Q: The target is a desulfoferrodoxin ferrous iron-binding domain-containing protein from Candidatus Portnoybacteria: MLISFPENPEKLTAFEKMHIPAVWLLGSQIKVTVGEKPHLMMPNHFIEWIELYDGEECLARVELRPQQKAEFIVDIGGRVGYFKARALCSQHGLWQSGWR

The starting binder is a nanobody: QVQLQESGGGLVQPGGSLRLSCAASGSTFGIYQMGWYRQAPGKQRELVAAINRSGSTLYADSVKGRFTISRDNAKNTVYLQMNSLKPEDTAVYYCTAVDGSYFKLYWGQGTQVTVSS

Computed backbone of the complex, before any changes:
């Protein structure tokens, strides 16, 4: 499956703002939102799942349904890593945060 | 390492305003996220606001609509504009930065904000 990345992580397009997962380090937790601009969560157009990675290791996955918010929170304790998130849009494919 | 220096704290009356600043120095290449936390006496440290490199923001519900976080990437500085201050906003405010290379959180020394008559 082809993965879409931001072209410029400092200047996302409107389409990218809805699909590129945003990764927030909040104390001992990471919050992932899809995207910086909330994605639709409709039966025919929604974010199906979100995954959090450290490098190539998948740390957590949430399966989502329509009407849920496209987000989740993962407790990482004191872990330091190269965190990135992936999210699958039902219509627009797989997207990954392209920033460390 | 990233070093963070807060300024702008002080004593202010209810309904007043303050602007906090935080300058980042040292190795600031790759800063992904900056933010503000606060800790009131007897309470746990809590998120106030965060801003990422693209300028997107996240706010605690208790400050939304009253506080505004912004950043000046050319100066490696983050700001917190605090309006309509309440006694409940009294706390030590800490600047934070996230190093995107290791996703590591750095903390400043803190600046006291006191909202009292």
């Amino acid at each position: 499956m082809l993965i879409s990345f931001p072209e410029n992580p400092e200047k996302l397009t409107a389409f990218e703002k809805m699909h590129i997962p945003a990764v927030w380090l909040l104390g001992s937790q990471i919050k992932v939102t899809v995207g910086e601009k909330p994605h639709l969560m409709m039966p025919n157009h929604f974010i199906e799942w979100i995954e959090l990675y450290d490098g190539e290791e998948c740390l957590a996955r949430v399966e989502l349904r329509p009407q849920q918010k496209a987000e989740f929170i993962v407790d990482i304790g004191g872990r330091v890593g190269y965190f990135k998130a992936r999210a699958l849009c039902s219509q627009h494919g797989l997207w990954q945060s392209g920033w460390r | 390492q990233v070093q963070l220096q807060e300024s702008g704290g002080g004593l202010v009356q209810p309904g007043g305003s303050l602007r906090l600043s935080c300058a980042a120095s040292g190795s600031t290449f790759g800063i992904y996220q900056m933010g503000w936390y606060r800790q009131a006496p007897g309470k746990q440290r809590e998120l106030v606001a965060a801003i990422n490199r693209s300028g997107s923001t996240l706010y605690a519900d208790s400050v939304k609509g009253r506080f505004t976080i912004s950043r000046d990437n050319a100066k490696n500085t983050v700001y917190l504009q605090m309006n309509s201050l309440k006694p409940e906003d009294t706390a030590v405010y800490y600047c934070t930065a996230v190093d995107g290379s290791y996703f590591k959180l750095y903390w400043g020394q803190g600046t006291q904000v006191t909202v009292s008559s």

Where do they meet?

A: The nanobody's CDR loops and some framework residues cover the target strand around Trp24 and Leu25, reaching target Glu10, Glu36 and the stretch from Val80 to Phe83. All structures are computer models, and the outcomes are predictions drawn from them, not measurements. Numbering runs sequentially along each chain, without an antibody scheme.

Q: The first step mutates serine 101 to threonine in CDR3, where the serine grazes target Gly81 and Tyr82. What happens?

A: Predicted affinity falls sharply, and no reliable binding pose emerges. Such faint contacts don't explain it.

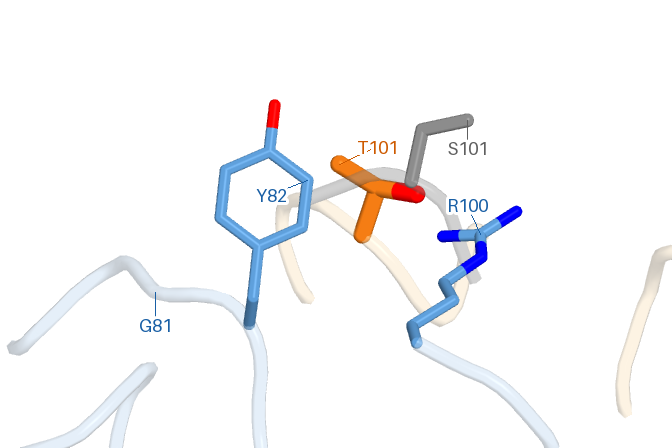
Serine 101 to threonine near target Gly81, Tyr82 and Arg100, with the old side chain gray, the new orange and target residues blue. Here and below, any dashes link polar atoms that lie close in one sampled model; the text counts only contacts that most of the models share.

Q: What about serine 54 to isoleucine, serine 101 to methionine and tyrosine 102 to phenylalanine? Binder Ser54 hydrogen-bonds to target Glu36, while binder Tyr102 lies against target Val80 and Tyr82 and bonds backbone to backbone with Gly81.

A: The set is predicted to be very harmful. Without a dependable pose, no single mutation can be blamed.

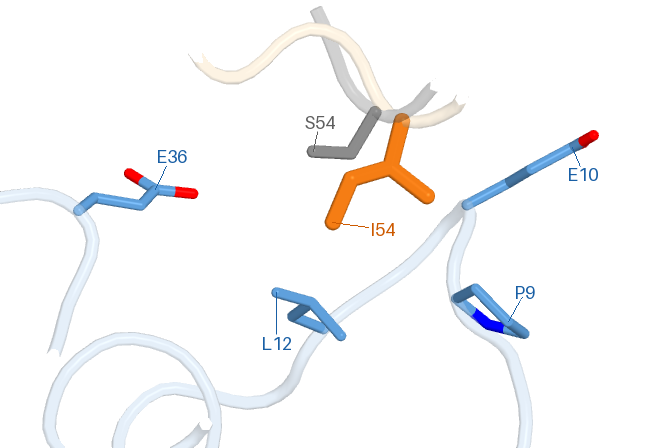
Serine 54 to isoleucine, with target Pro9, Glu10, Leu12 and Glu36.

Q: And leucine 58 to lysine in CDR2? The leucine rests on target Trp24 and Leu26.

A: The predicted effect is strongly negative, and the pose becomes uncertain. A positive charge probably suits this hydrophobic patch beside target Lys31 poorly.

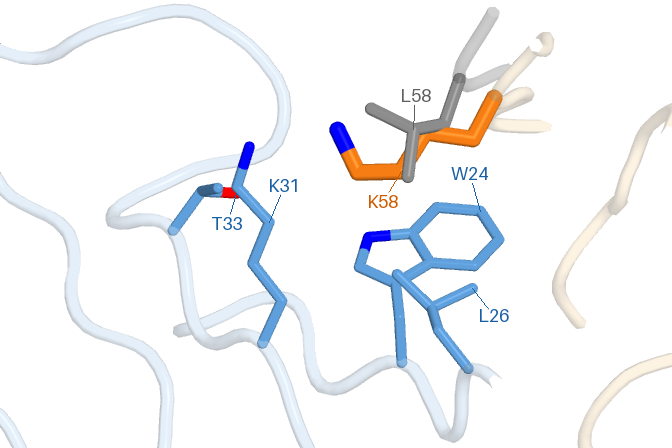
Leucine 58 to lysine, with target Trp24, Leu26, Lys31 and Thr33.

Q: Next come asparagine 52 to histidine, valine 98 to isoleucine and leucine 105 to phenylalanine. The originals respectively contact target Trp24, contact Leu25, and brush Leu25 and Gly27.

A: Together they are predicted to be highly deleterious, with no convincing placement. Each adds bulk, so crowding is possible.

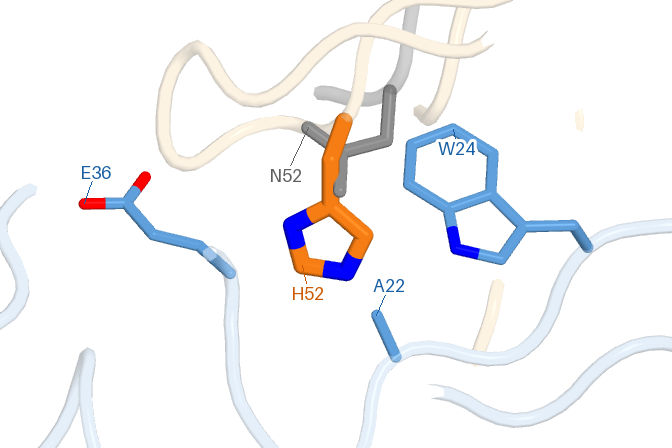
Asparagine 52 to histidine, with target Ala22, Trp24 and Glu36.

Q: In CDR3, how does phenylalanine 103 to arginine fare? The ring sits against target Val23, Leu25 and Phe83.

A: Predicted affinity rises, making this the current lead. The arginine lies against target Val80 instead. Binder Thr57 gains a backbone hydrogen bond to target Glu36, and binder Leu58 reaches target Lys31. Binder Tyr32, Arg53 and Ser54 lose contacts with target Val23, Trp99 and Glu36, respectively. The gain may come from this wider rearrangement.

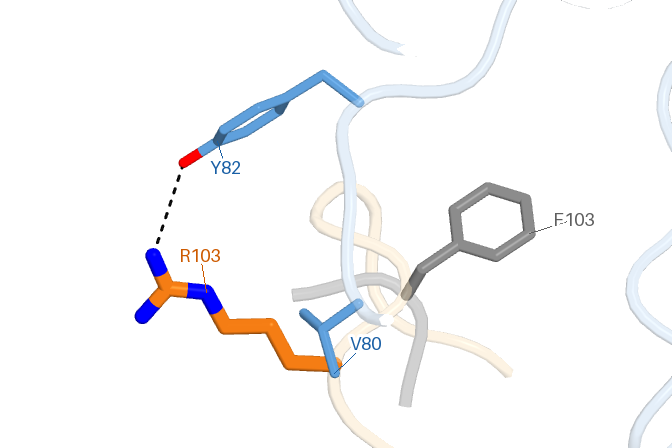
Phenylalanine 103 to arginine near target Val80 and Tyr82, with the old binder overlaid on the new pose.

Q: What of serine 56 to isoleucine in CDR2, where the serine now touches target Trp24?

A: It is predicted to be beneficial and joins the current lead. The isoleucine nestles against target Leu12, Ala22 and Glu36, probably burying nonpolar surface that serine cannot cover. Binder Thr57 adds side-chain hydrogen bonding to target Glu36, while binder Leu58 leaves target Lys31.

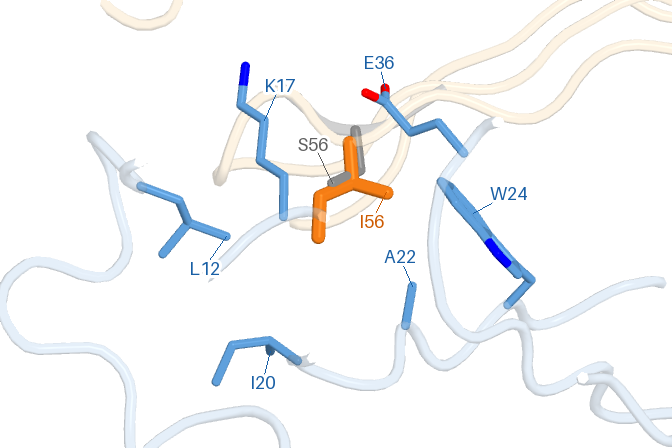
Serine 56 to isoleucine, with target Leu12, Lys17, Ile20, Ala22, Trp24 and Glu36.

Q: In CDR1, the mutation is glutamine 33 to valine. The glutamine leans on target Trp24 and hydrogen-bonds to the Leu25 backbone.

A: Predicted affinity falls steeply, leaving no trustworthy pose. Valine's side chain cannot form that bond, a likely cause.

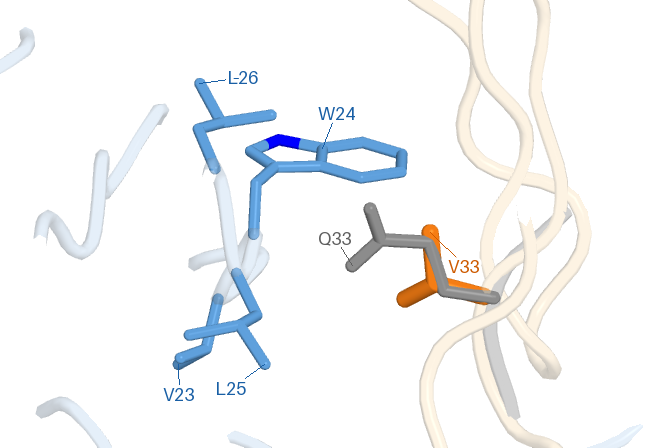
Glutamine 33 to valine near target Val23, Trp24, Leu25 and Leu26, with the variant overlaid on the earlier pose.

Q: And leucine 58 to threonine, with the leucine resting on target Trp24?

A: This is predicted to be very harmful. Threonine still touches target Trp24 and binder Tyr102 gains target Val23, but binder Ile56 loses target Ala22 and binder Thr57 stops bonding to target Glu36. Leucine's shape may help seat the neighboring loop.

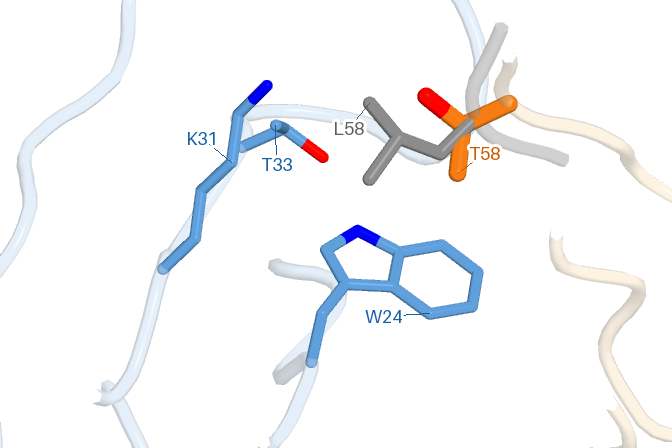
Leucine 58 to threonine, with target Trp24, Lys31 and Thr33.

Q: What does leucine 105 to glutamate do, at a CDR3 position that only skims target Leu25 and Gly27?

A: It is predicted to be neutral, so the current lead stays. The glutamate hydrogen-bonds to the target Gly27 backbone, but binder Arg53 loses its salt bridge to target Glu10, perhaps offsetting that.

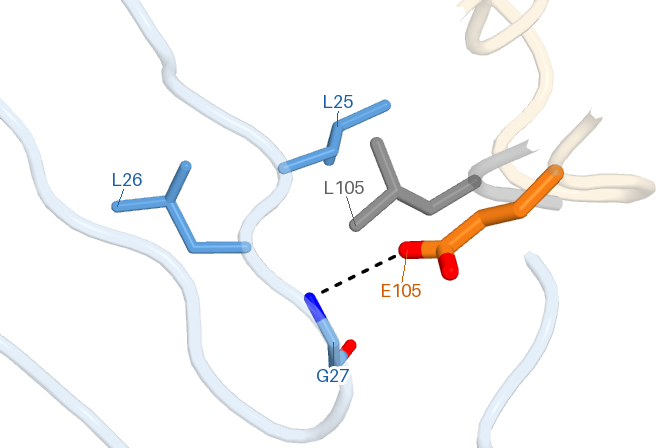
Leucine 105 to glutamate, with target Leu25, Leu26 and Gly27.

Q: Suppose leucine 105 to glutamate comes with tyrosine 32 to valine and serine 101 to tyrosine. Binder Tyr32 now has no stable target contact, and Ser101 grazes target Gly81.

A: The predicted effect is positive, and all three enter the current lead. Binder Tyr101 lies across target Val80, Gly81 and Tyr82, bonding backbone to backbone with Gly81. Binder Glu105 touches target Leu25 and bonds to the Gly27 backbone, binder Tyr102 gains target Val23, and binder Val32 makes no lasting contact. The new ring plausibly helps by covering more surface, but its contribution isn't isolated.

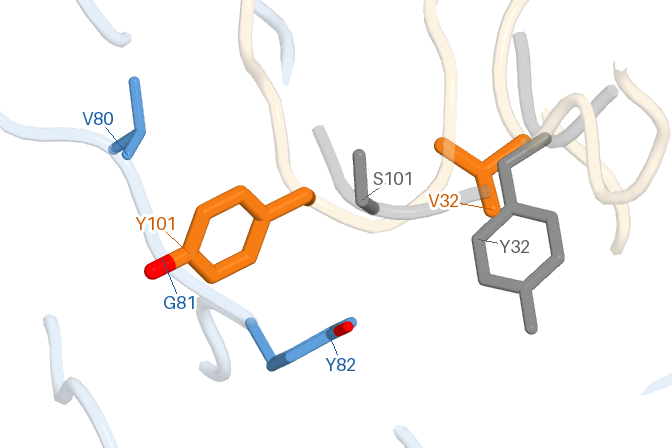
Serine 101 to tyrosine and tyrosine 32 to valine, with target Val80, Gly81 and Tyr82.

Q: Then phenylalanine 29 to serine, asparagine 52 to histidine and glutamate 105 to glutamine? Binder Phe29 has no stable target contact, Asn52 touches target Trp24, and the glutamate holds target Leu25 and Gly27.

A: Predicted affinity falls. The histidine contacts target Ala22, Trp24 and Trp99, but the glutamine only brushes Leu25 and Gly27, and the new serine stays clear. Binder Ser54 loses a hydrogen bond to the target Pro9 backbone. The lost bonds may outweigh the added packing.

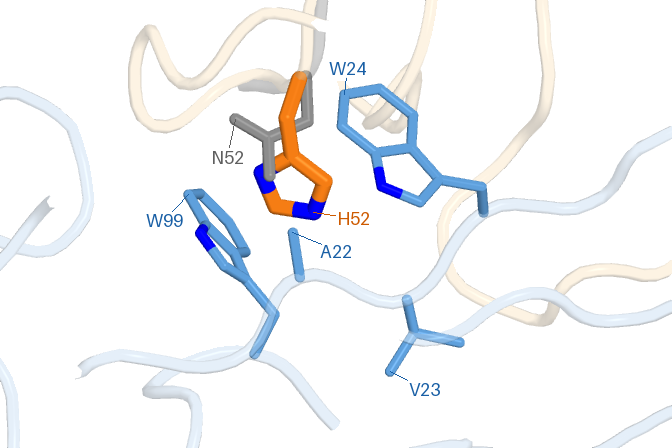
Asparagine 52 to histidine, with target Ala22, Val23, Trp24 and Trp99.

Q: How about isoleucine 51 to tyrosine, threonine 57 to valine and valine 98 to leucine? The originals respectively skim target Trp24, hydrogen-bond to Glu36 and touch Leu25.

A: The predicted effect is strongly negative. Binder positions 51 and 98 keep their contacts, while valine retains the backbone bond to target Glu36 but lacks threonine's bonding hydroxyl. Binder Ile56 gains target Trp24, and binder Tyr101 loses target Val80 and Gly81. Losses in either loop could be responsible.

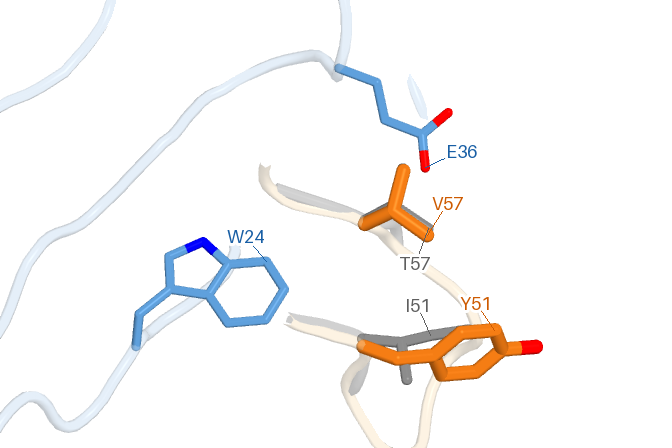
Threonine 57 to valine and isoleucine 51 to tyrosine, with target Trp24 and Glu36.

Q: Consider glutamine 33 to asparagine, tyrosine 101 to glutamine and tyrosine 102 to isoleucine. Binder Gln33 holds target Trp24 and Leu25, Tyr101 covers target Val80 to Tyr82, and Tyr102 meets target Val23 and Phe83.

A: The combination is predicted to be highly deleterious. Asparagine keeps target Trp24 but, probably too short, misses the Leu25 backbone. Neither tyrosine replacement holds a contact, and binder Arg53 loses target Glu10. New bonds from binder Arg103 to the target Gly77 and Arg79 backbones apparently cannot compensate.

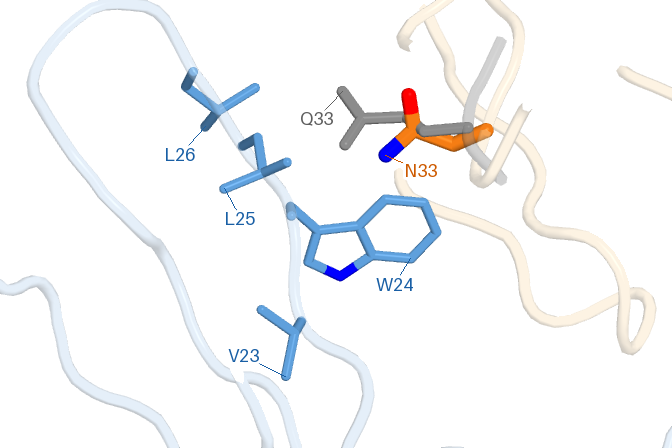
Glutamine 33 to asparagine, with target Val23, Trp24, Leu25 and Leu26.

Q: And leucine 58 to asparagine, by target Trp24, with tyrosine 101 to histidine and tyrosine 102 to arginine, replacing those same rings?

A: Predicted affinity falls. Asparagine still touches target Trp24, but histidine and arginine merely graze target Val80, and binder Glu105 leaves target Leu25. Lost aromatic packing may contribute.

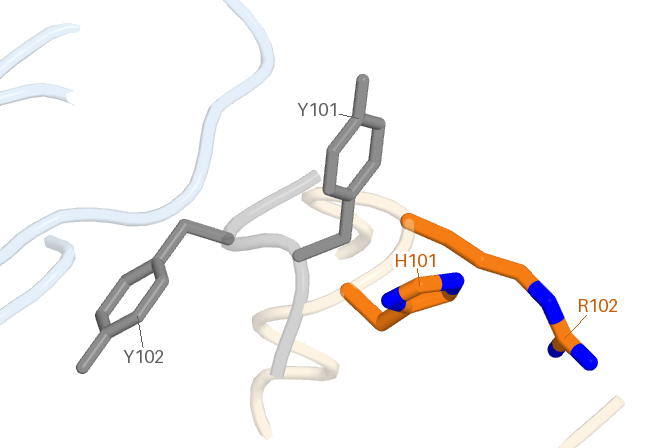
Tyrosine 102 to arginine and tyrosine 101 to histidine, with the old binder overlaid on the new pose and no target residue near enough to draw.

Q: What about leucine 58 to tyrosine alone, again beside target Trp24?

A: It is predicted to be harmful. The tyrosine contacts target Trp24, Lys31 and Thr33 and hydrogen-bonds to Lys31. Binder Gln33 and Arg103 also gain contacts, but binder Tyr102 loses target Val23 and Phe83, and binder Arg53 packs less against target Glu10. The larger ring may shift the whole interface.

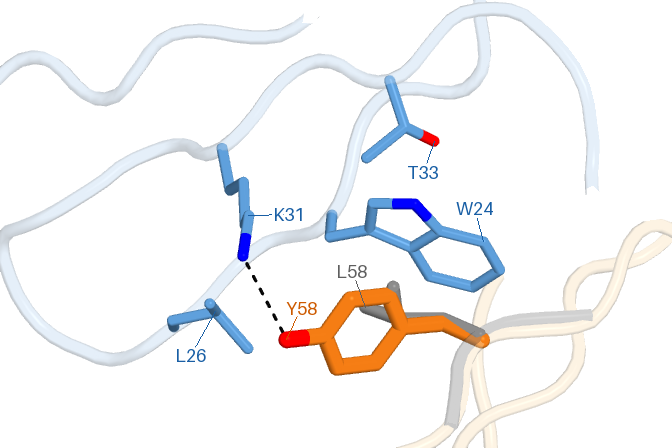
Leucine 58 to tyrosine, with target Trp24, Leu26, Lys31 and Thr33.

Q: Take isoleucine 56 to serine, tyrosine 101 to glycine and glutamate 105 to phenylalanine. The originals respectively engage target Leu12, Ala22 and Glu36; Val80 to Tyr82; and Leu25 and Gly27.

A: Predicted affinity falls a long way. Serine touches target Trp24 and bonds to Glu36 but abandons Leu12 and Ala22. Glycine makes only faint contact, and phenylalanine keeps target Leu25 without the Gly27 bond. The serine likely contributes, since isoleucine alone fares better there.

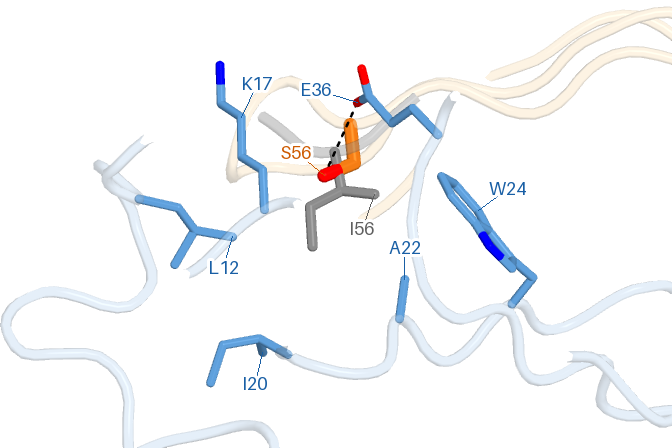
Isoleucine 56 to serine, with target Leu12, Lys17, Ile20, Ala22, Trp24 and Glu36.

Q: And arginine 103 to lysine, where the arginine lies against target Val80?

A: The swap is predicted to be harmless, without clear gain, so arginine stays. Lysine makes the same contact, suggesting that either long, positive side chain serves.

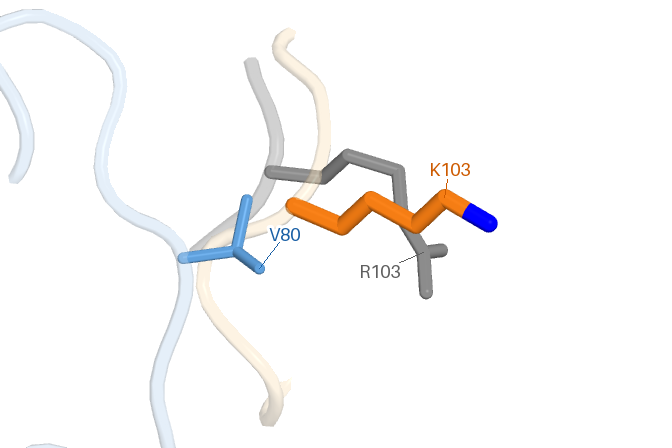
Arginine 103 to lysine, with target Val80.

Q: Which design is best overall?

A: The current lead, carrying Val32, Ile56, Tyr101, Arg103 and Glu105, has a confidently modeled interface and far higher predicted affinity than the start: QVQLQESGGGLVQPGGSLRLSCAASGSTFGIVQMGWYRQAPGKQRELVAAINRSGITLYADSVKGRFTISRDNAKNTVYLQMNSLKPEDTAVYYCTAVDGYYRKEYWGQGTQVTVSS

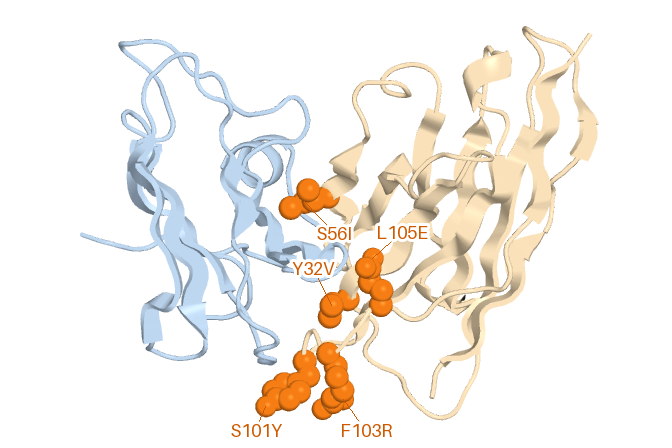
The whole final complex, target pale blue and binder pale orange, with side chains that differ from the start as orange spheres.

Q: What does this target want from a binder?

A: Around target Trp24 and Leu25, the predictions favor binder Gln33, able to bond to the backbone, and a medium-sized hydrophobic Leu58. They favor hydrophobic Ile56 against target Leu12 and Ala22, and arginine or lysine over phenylalanine at binder position 103.

Less directly, they support binder Thr57 bonding to target Glu36, binder Arg53 pairing with target Glu10, and tyrosines at binder positions 101 and 102 covering target Val80 to Phe83 and Val23. Binder Glu105 adds a backbone bond but is predicted to be neutral alone.

They disfavor shortening binder Gln33, replacing Leu58 with lysine, threonine or tyrosine, and combinations that remove the paired tyrosines or trade established contacts for new ones.